# A nanobody against the sphR regulator

## The starting design

The target was the alkaline phosphatase synthesis transcriptional regulatory protein sphR from the Terrabacteria group, possibly a single domain of it.

Target sequence: MAIRDGKTVDLTAKEYDLIELLMRNPRRVYSRENLMNVVWGYAYAGDYRTVDVHIRRLREKLEKNPAEPEYIMTKWGVGYYFKG

Starting nanobody: EVQLVESGGGLVQPGGSLRLSCTTSTSIRSFNIIGWYRQAPGKQRELVASIARRGLIFYADSMKGRFTISRDNARNTVFLEMNNLTTEDTAVYYCNADRDDDDDEAEEYWGQGTQVTVSS

Predicted structure:
């Protein structure tokens, strides 16, 4: 469960797992492949775009302005991380 | 040099409440994220709750809305209010904080822990 500006934010199971991983390891940059393996599992044969969709959904739920994130960051060419 | 000191643990009956405190020796605002972990005997250490510098709060689902994290920046203290405790909450509770140093290397700090025991 996450709280933004005093309000509870409902997360799906994958969204929860993703933000928990990122917040637990702040500033650690995870590639899309790494995130897919850890969150969806090593046997998952899905499209890496699944990671991008979940990051977008998390930003929509947790960021004040999803287009200008302050928590869930992209390191272009590398992956995603939690800035804090 | 940086110290995190937990207090407020103890023995409590099931259904009871406790408030844990973690006081930092430096400005609490210097940390990217600060929060609470716990470790029961024979189990892995697990996240309980955390609060980011800019105020985003996260609770592990296992807490089921019974715990509240808060902070007092002026006193360099983070709190964990624990309500409706059960024997499953028996663990050592650790304060944990993370920040960058001058070289953007992660610096992680742990307190010594405070024992919480829930027993009738």
């Amino acid at each position: 469960m996450a709280i933004r500006d005093g309000k509870t934010v409902d997360l799906t199971a994958k969204e929860y797992d993703l933000i928990e991983l990122l917040m637990r390891n702040p500033r650690r940059v995870y590639s899309r492949e790494n995130l897919m393996n850890v969150v969806w599992g090593y046997a998952y044969a899905g499209d890496y775009r699944t990671v991008d969709v979940h990051i977008r959904r998390l930003r929509e739920k947790l960021e004040k302005n999803p287009a200008e994130p302050e928590y869930i960051m992209t390191k272009w060419g590398v992956g995603y991380y939690f800035k804090g | 040099e940086v110290q995190l000191v937990e207090s407020g643990g103890g023995l409590v009956q099931p259904g009871g409440s406790l408030r844990l405190s973690c006081t930092t020796s430096t400005s609490i605002r210097s940390f990217n994220i600060i929060g609470w972990y716990r470790q029961a005997p024979g189990k892995q250490r697990e996240l309980v709750a955390s609060i980011a510098r800019r105020g985003l709060i996260f609770y592990a689902d296992s807490m089921k809305g019974r715990f509240t994290i808060s902070r007092d920046n002026a006193r360099n203290t983070v709190f964990l209010e624990m309500n409706n405790l059960t024997t499953e909450d028996t663990a050592v509770y650790y304060c944990n904080a993370d920040r960058d140093d001058d070289d953007d290397e992660a610096e992680e700090y742990w307190g010594q822990g405070t024992q919480v025991t829930v027993s009738s």

Residues are numbered sequentially along each chain, not by an antibody scheme. Every structure and effect described here was predicted, and no binding was measured.

The nanobody's CDR2 lay along the target's N-terminal strand, with binder Ile57 and Tyr59 hydrogen bonding, backbone to backbone, with target Ile3 and Met1. Binder Leu56 rested against target Met23, Leu62, Tyr71 and Phe82, while binder Phe58 covered the helix bearing Tyr16, Ile19, Glu20 and Met23. In CDR3, Asp98 and Asp100 formed salt bridges with target Arg27.

Each variant was made from the best design so far and compared with it.

## The strand pairing and its surroundings

Y59M, in CDR2, gave a large predicted gain in affinity and was carried forward. Methionine kept the backbone hydrogen bond and packing with target Met1 but gave up tyrosine's contact with Ile3. Elsewhere, binder Asn32 and Arg54 gained hydrogen bonds to target Gly84. A slim, flexible side chain may have let the loop settle more comfortably.

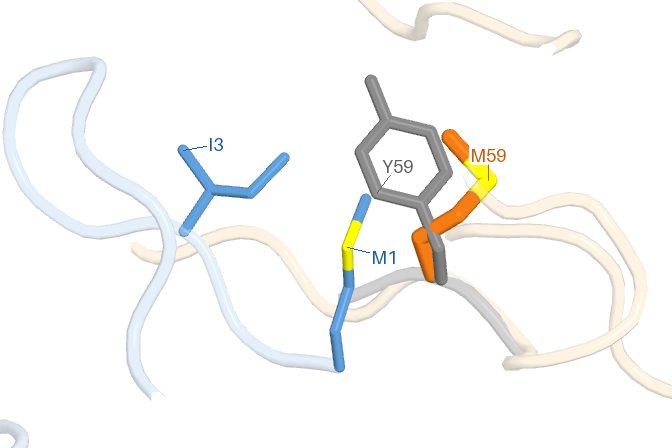
Y59M beside target Met1 and Ile3, with the old side chain gray, the new one orange and target residues blue. Throughout, dashed lines are the polar contacts of just the one model drawn; a bond that most other predictions lack is treated as absent in the text.

With I33T, in CDR1, predicted affinity was essentially unchanged, and isoleucine stayed. The smaller, more polar threonine touched target Phe82 instead of Met23 and Pro26, apparently an even trade.

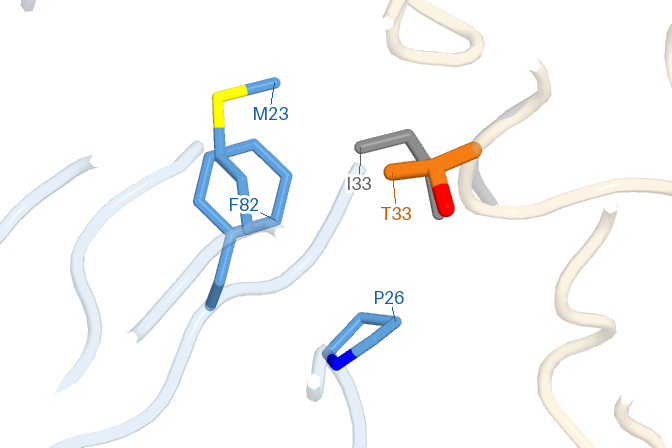
I33T with target Met23, Pro26 and Phe82.

S50G in CDR2 and D104S in CDR3 together caused a large predicted loss. Binder Ser50 had only grazed target Met23, and Asp104 had only grazed Arg27, yet the variant could not be placed on the target with confidence. Such marginal contacts do not explain the result, and neither substitution can be blamed individually.

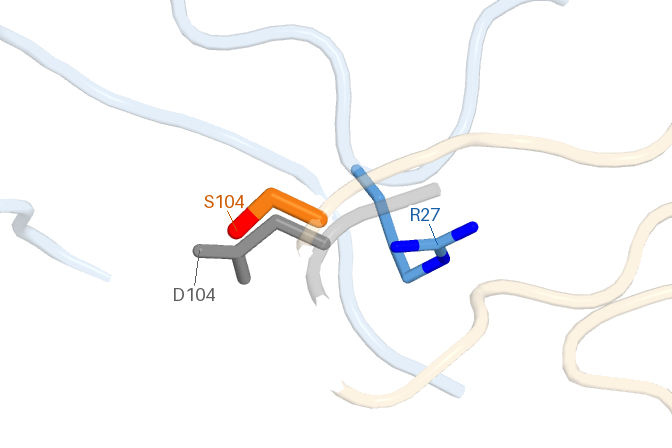
D104S near target Arg27, with the variant laid onto the earlier design's pose.

Predicted affinity fell with I57L in CDR2. Leucine preserved the backbone pairing and packing with target Ile3, but binder Asn32 and Arg54 lost their hold on target Gly84, while binder Tyr37 gained a hydrogen bond to the target's Arg24 backbone. Isoleucine branches at the beta carbon, which favors strand geometry, and that may be what leucine lacked.

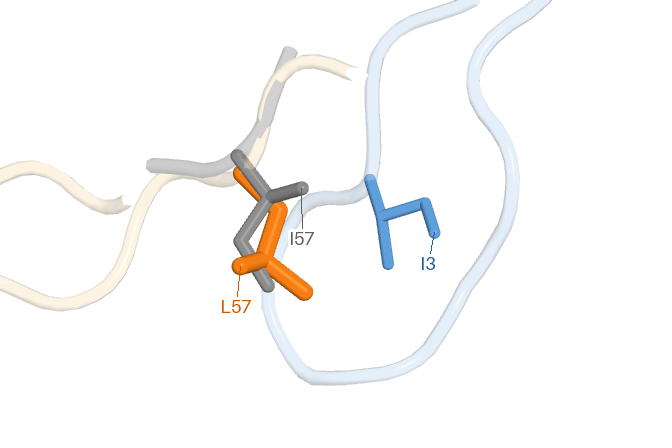
I57L against target Ile3.

## CDR3 and the loop around target Pro26

D98W raised predicted affinity and joined the best design so far. Aspartate had touched target Pro26 and formed a salt bridge with Arg27; tryptophan gave up that bridge and packed against Asn25 and Pro26. Binder Ala106 also settled onto target Pro26 and Arg27, and binder Asn32 moved its hydrogen bond from target Gly84 to Lys83. Aromatic rings pack well against proline, and this probably outweighed an exposed charge pair.

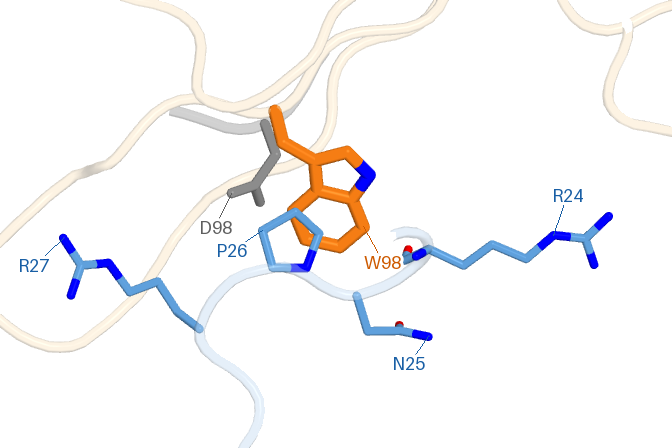
D98W with target Arg24, Asn25, Pro26 and Arg27.

W98A brought a large predicted loss. Alanine still touched target Pro26 but no longer reached Asn25. Binder Arg54 lost its salt bridge with target Glu70, and a new one between binder Glu108 and target Arg24 did not compensate. This suggests that tryptophan's benefit came from its broad surface, beyond simply removing a charge.

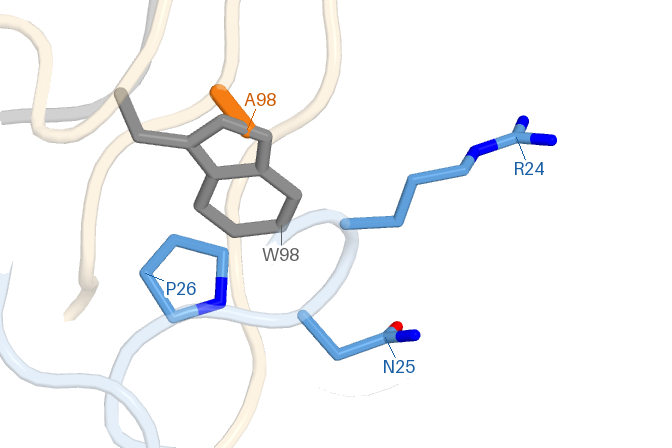
W98A with target Arg24, Asn25 and Pro26.

Predicted affinity was lower with A106G. Alanine had packed against target Pro26 and Arg27, whereas glycine made no lasting contact. Losing the methyl group probably removed useful packing and may also have loosened CDR3.

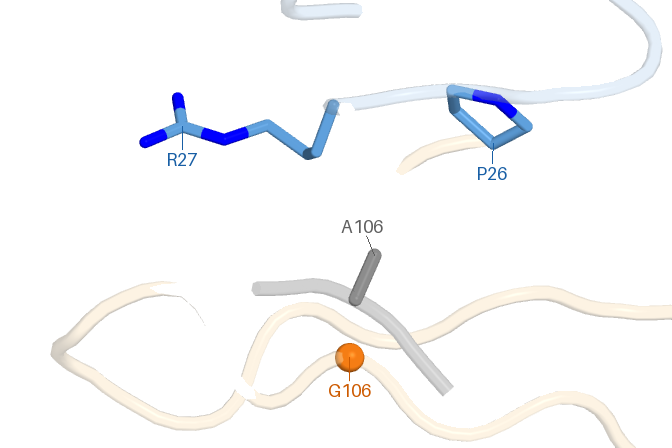
A106G beside target Pro26 and Arg27.

With D100P, predicted affinity fell sharply. Aspartate had supplied a salt bridge to target Arg27, and the proline variant yielded no reliable binding pose. Proline both removes the charge and restricts the backbone, so either could have been responsible.

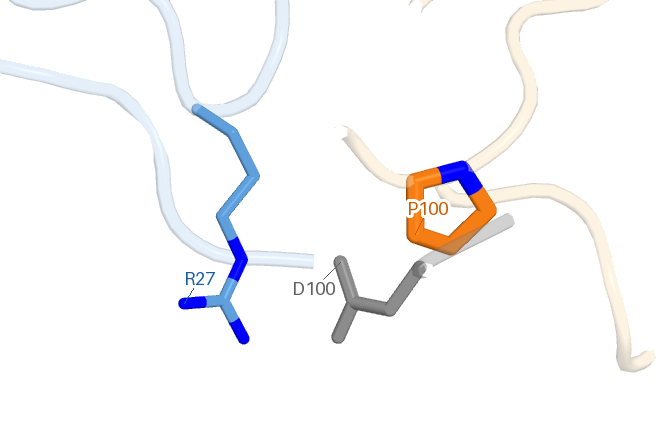
D100P near target Arg27.

## The contacts at target Met1 and Arg27

The reversion M59Y, now in the presence of binder Trp98, produced a large predicted loss. Tyrosine kept the contacts with target Met1 and touched Ile3 again, but binder Ile33, Ile57 and Lys64 lost their packing on target Met23, Ile3 and Met1, respectively. The ring seemed to gain its extra contact at its neighbors' expense.

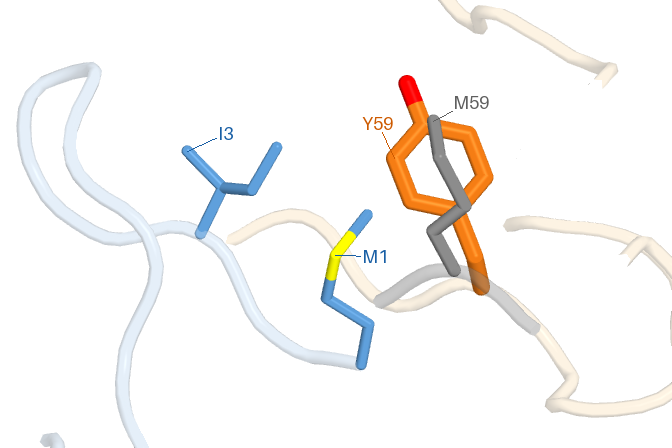
M59Y with target Met1 and Ile3.

D100E lowered predicted affinity steeply. Glutamate retained the salt bridge with target Arg27 and even packed against it, but binder Ala106 came away from target Pro26. Charge alone was evidently insufficient; aspartate's shorter reach may hold CDR3 at a better distance.

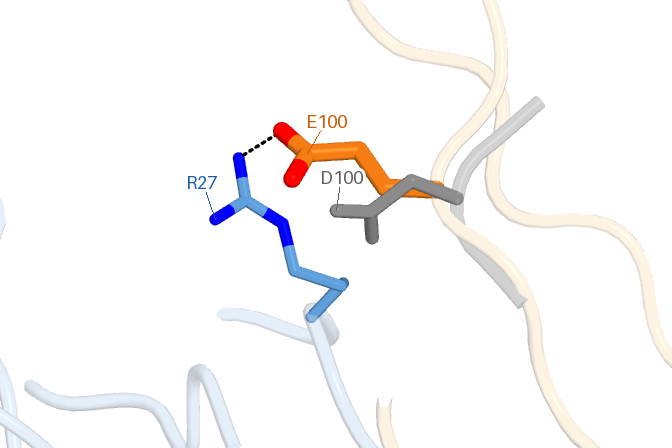
D100E facing target Arg27.

For M59F, predicted affinity was lower. Like tyrosine, phenylalanine kept the Met1 contacts on the target and added Ile3. The loss was smaller than with tyrosine, but its persistence without the hydroxyl suggests that the ring itself fitted less well than methionine.

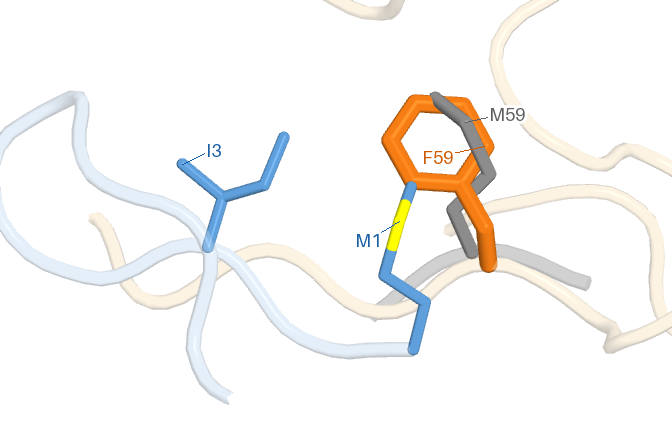
M59F with target Met1 and Ile3.

## CDR2 and the hydrophobic patch

A large predicted loss followed L56I. Isoleucine packed against target Arg4, Leu62 and Tyr71, as leucine did in the best design so far, but the hydrogen bond from its backbone to Tyr71 disappeared. Branching closer to the main chain may have disturbed the loop's fit.

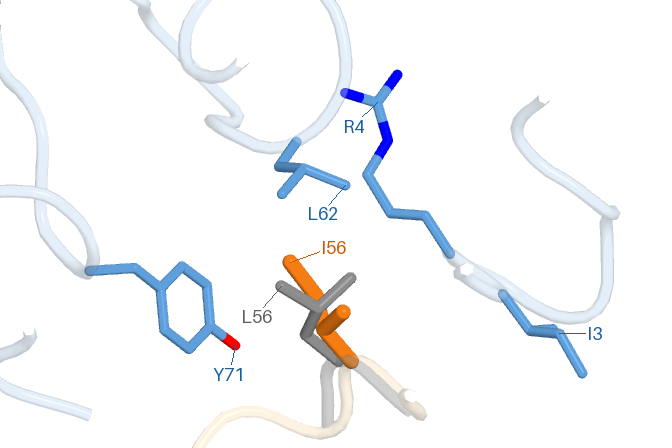
L56I among target Ile3, Arg4, Leu62 and Tyr71.

Predicted affinity dropped substantially with A52W. Alanine had touched target Tyr71, whereas tryptophan spread across Met23, Leu62, Tyr71 and Phe82, and the whole pose shifted. Binder Ile33 lost target Met23, and binder Arg54 stopped packing on target Tyr71. The large ring probably forced its way into space already well filled.

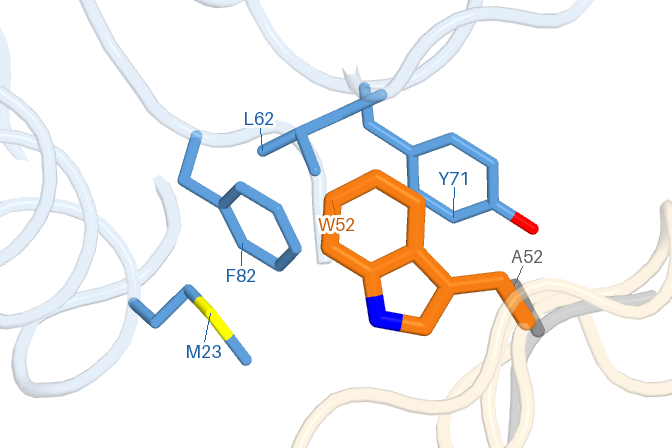
A52W with target Met23, Leu62, Tyr71 and Phe82, the old binder laid onto the new pose.

Combining L56F and F58V led to a large predicted loss. Binder Phe56 added contact with target Phe82 but lost the backbone hydrogen bond to Tyr71. Binder Val58 kept target Ile19 and Met23 and picked up Tyr16, while giving up Ala2 and Phe82. Moving the aromatic bulk may have spoiled the fit, though the individual effects cannot be separated.

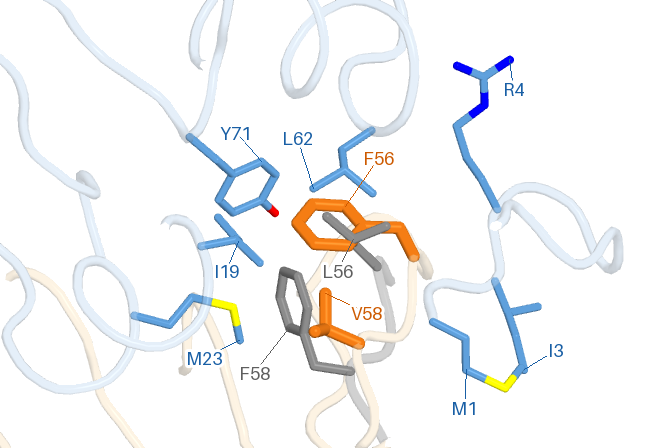
L56F and F58V with target Met1, Ile3, Arg4, Ile19, Met23, Leu62 and Tyr71.

F58Y alone left predicted affinity much lower. Phenylalanine had packed against target Ala2, Ile19, Met23 and Phe82. Tyrosine kept only Met23 of these, instead packing and hydrogen bonding with Tyr16 and Glu20. Satisfying the hydroxyl seemingly drew the ring away from more valuable hydrophobic contacts.

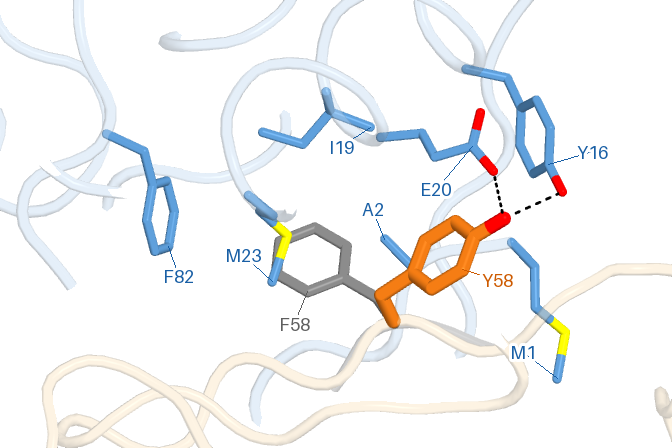
F58Y with target Ala2, Tyr16, Ile19, Glu20, Met23 and Phe82.

## The strand pairing and the edge of the patch

Predicted affinity rose with I33T and I57V together, and both were carried forward. Binder Thr33 kept target Phe82 and exchanged Met23 for Pro26. Binder Val57, beta-branched like isoleucine, preserved the backbone pairing and packing with target Ile3. I33T had been neutral in an earlier background, and this comparison alone could not assign the credit.

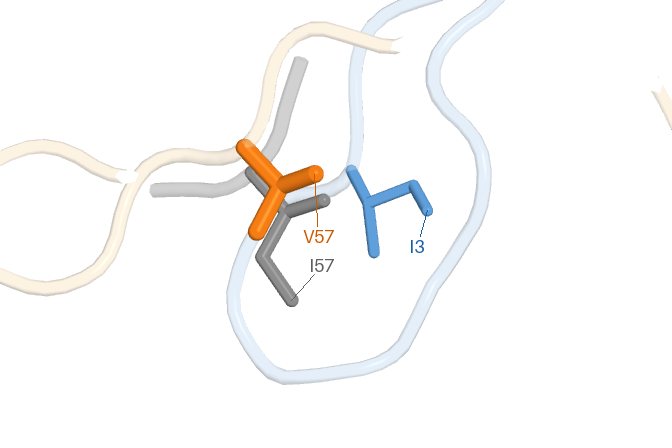
I57V against target Ile3.

M59L caused a steep fall in predicted affinity. Leucine made the same backbone hydrogen bond and packing with target Met1 as methionine, although binder Asn32 lost contact with target Pro26. The local contacts offer no explanation, but together with the aromatic variants the result suggests a preference for an unbranched, flexible chain.

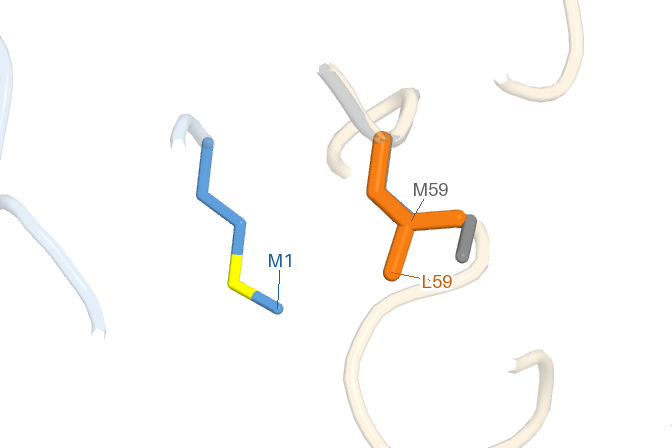
M59L beside target Met1.

Restoring isoleucine with V57I made no appreciable difference to predicted affinity, so valine stayed. Both paired with and packed against target Ile3. Either beta-branched residue apparently served, which hints that the earlier joint gain did not depend much on valine.

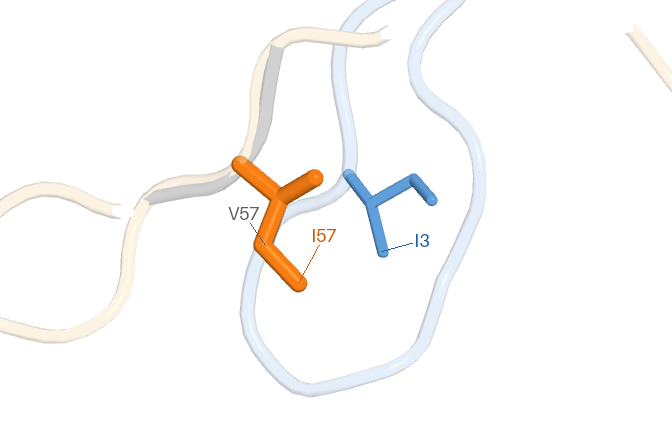
V57I against target Ile3.

With L56M, predicted affinity was far lower. Methionine kept the backbone hydrogen bond to target Tyr71 and the packing on Leu62 and Tyr71, but left Arg4 for Met23 and Phe82. Binder Ala52 lost target Phe82, and binder Asn32 lost target Pro26. Since the hydrogen bond survived here, leucine's particular shape is the likelier common thread among the substitutions at this position.

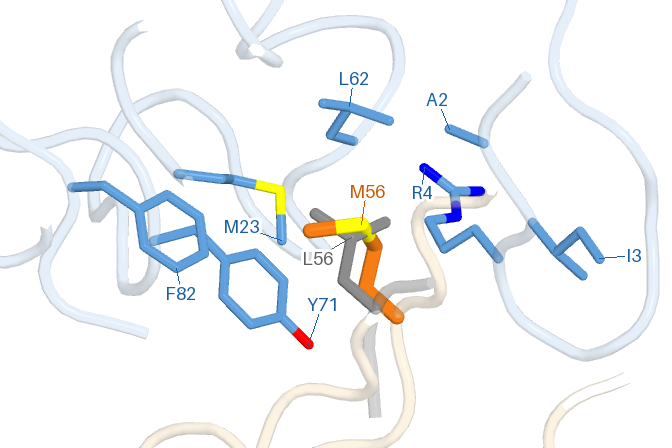
L56M among target Arg4, Met23, Leu62, Tyr71 and Phe82.

## What this target wants from a binder

The best design overall carried I33T, I57V, Y59M and D98W. Its predicted affinity was much higher than that of the starting nanobody, and its interface was modelled with confidence.

Final nanobody: EVQLVESGGGLVQPGGSLRLSCTTSTSIRSFNTIGWYRQAPGKQRELVASIARRGLVFMADSMKGRFTISRDNARNTVFLEMNNLTTEDTAVYYCNAWRDDDDDEAEEYWGQGTQVTVSS

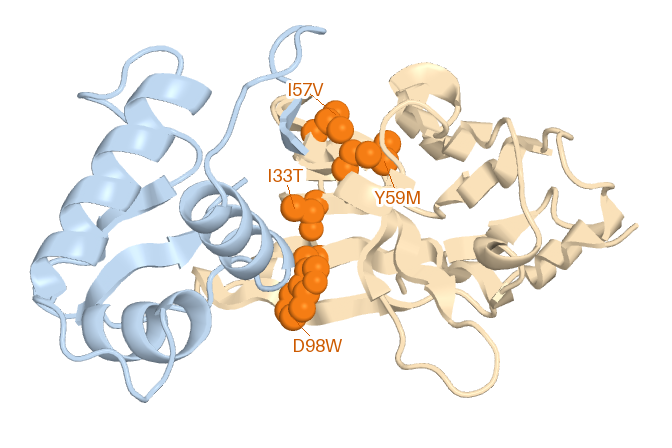
The final complex, with the target pale blue, the binder pale orange and side chains that differ from the start shown as orange spheres.

The predictions favor a CDR2 that pairs its backbone with target Met1 and Ile3, using beta-branched valine or isoleucine at binder position 57 and flexible methionine at 59. Over the hydrophobic patch, they favor leucine at binder position 56 against target Leu62 and Tyr71, phenylalanine at 58 against target Ile19 and Met23, and a small alanine at 52. Binder position 33 accepts threonine or isoleucine.

At the target's Pro26 and Arg27, the predictions favor a broad tryptophan at binder position 98, a short acidic aspartate at 100 and alanine's methyl group at 106.

They disfavor rings or leucine at binder position 59, leucine at 57, reshaping 56, a hydroxyl on the ring at 58, bulk at 52, trimming 98 or 106, and glutamate or proline at 100. Extra contacts often accompanied lower predicted affinity, so a side chain is best judged by how well it fits alongside its neighbors.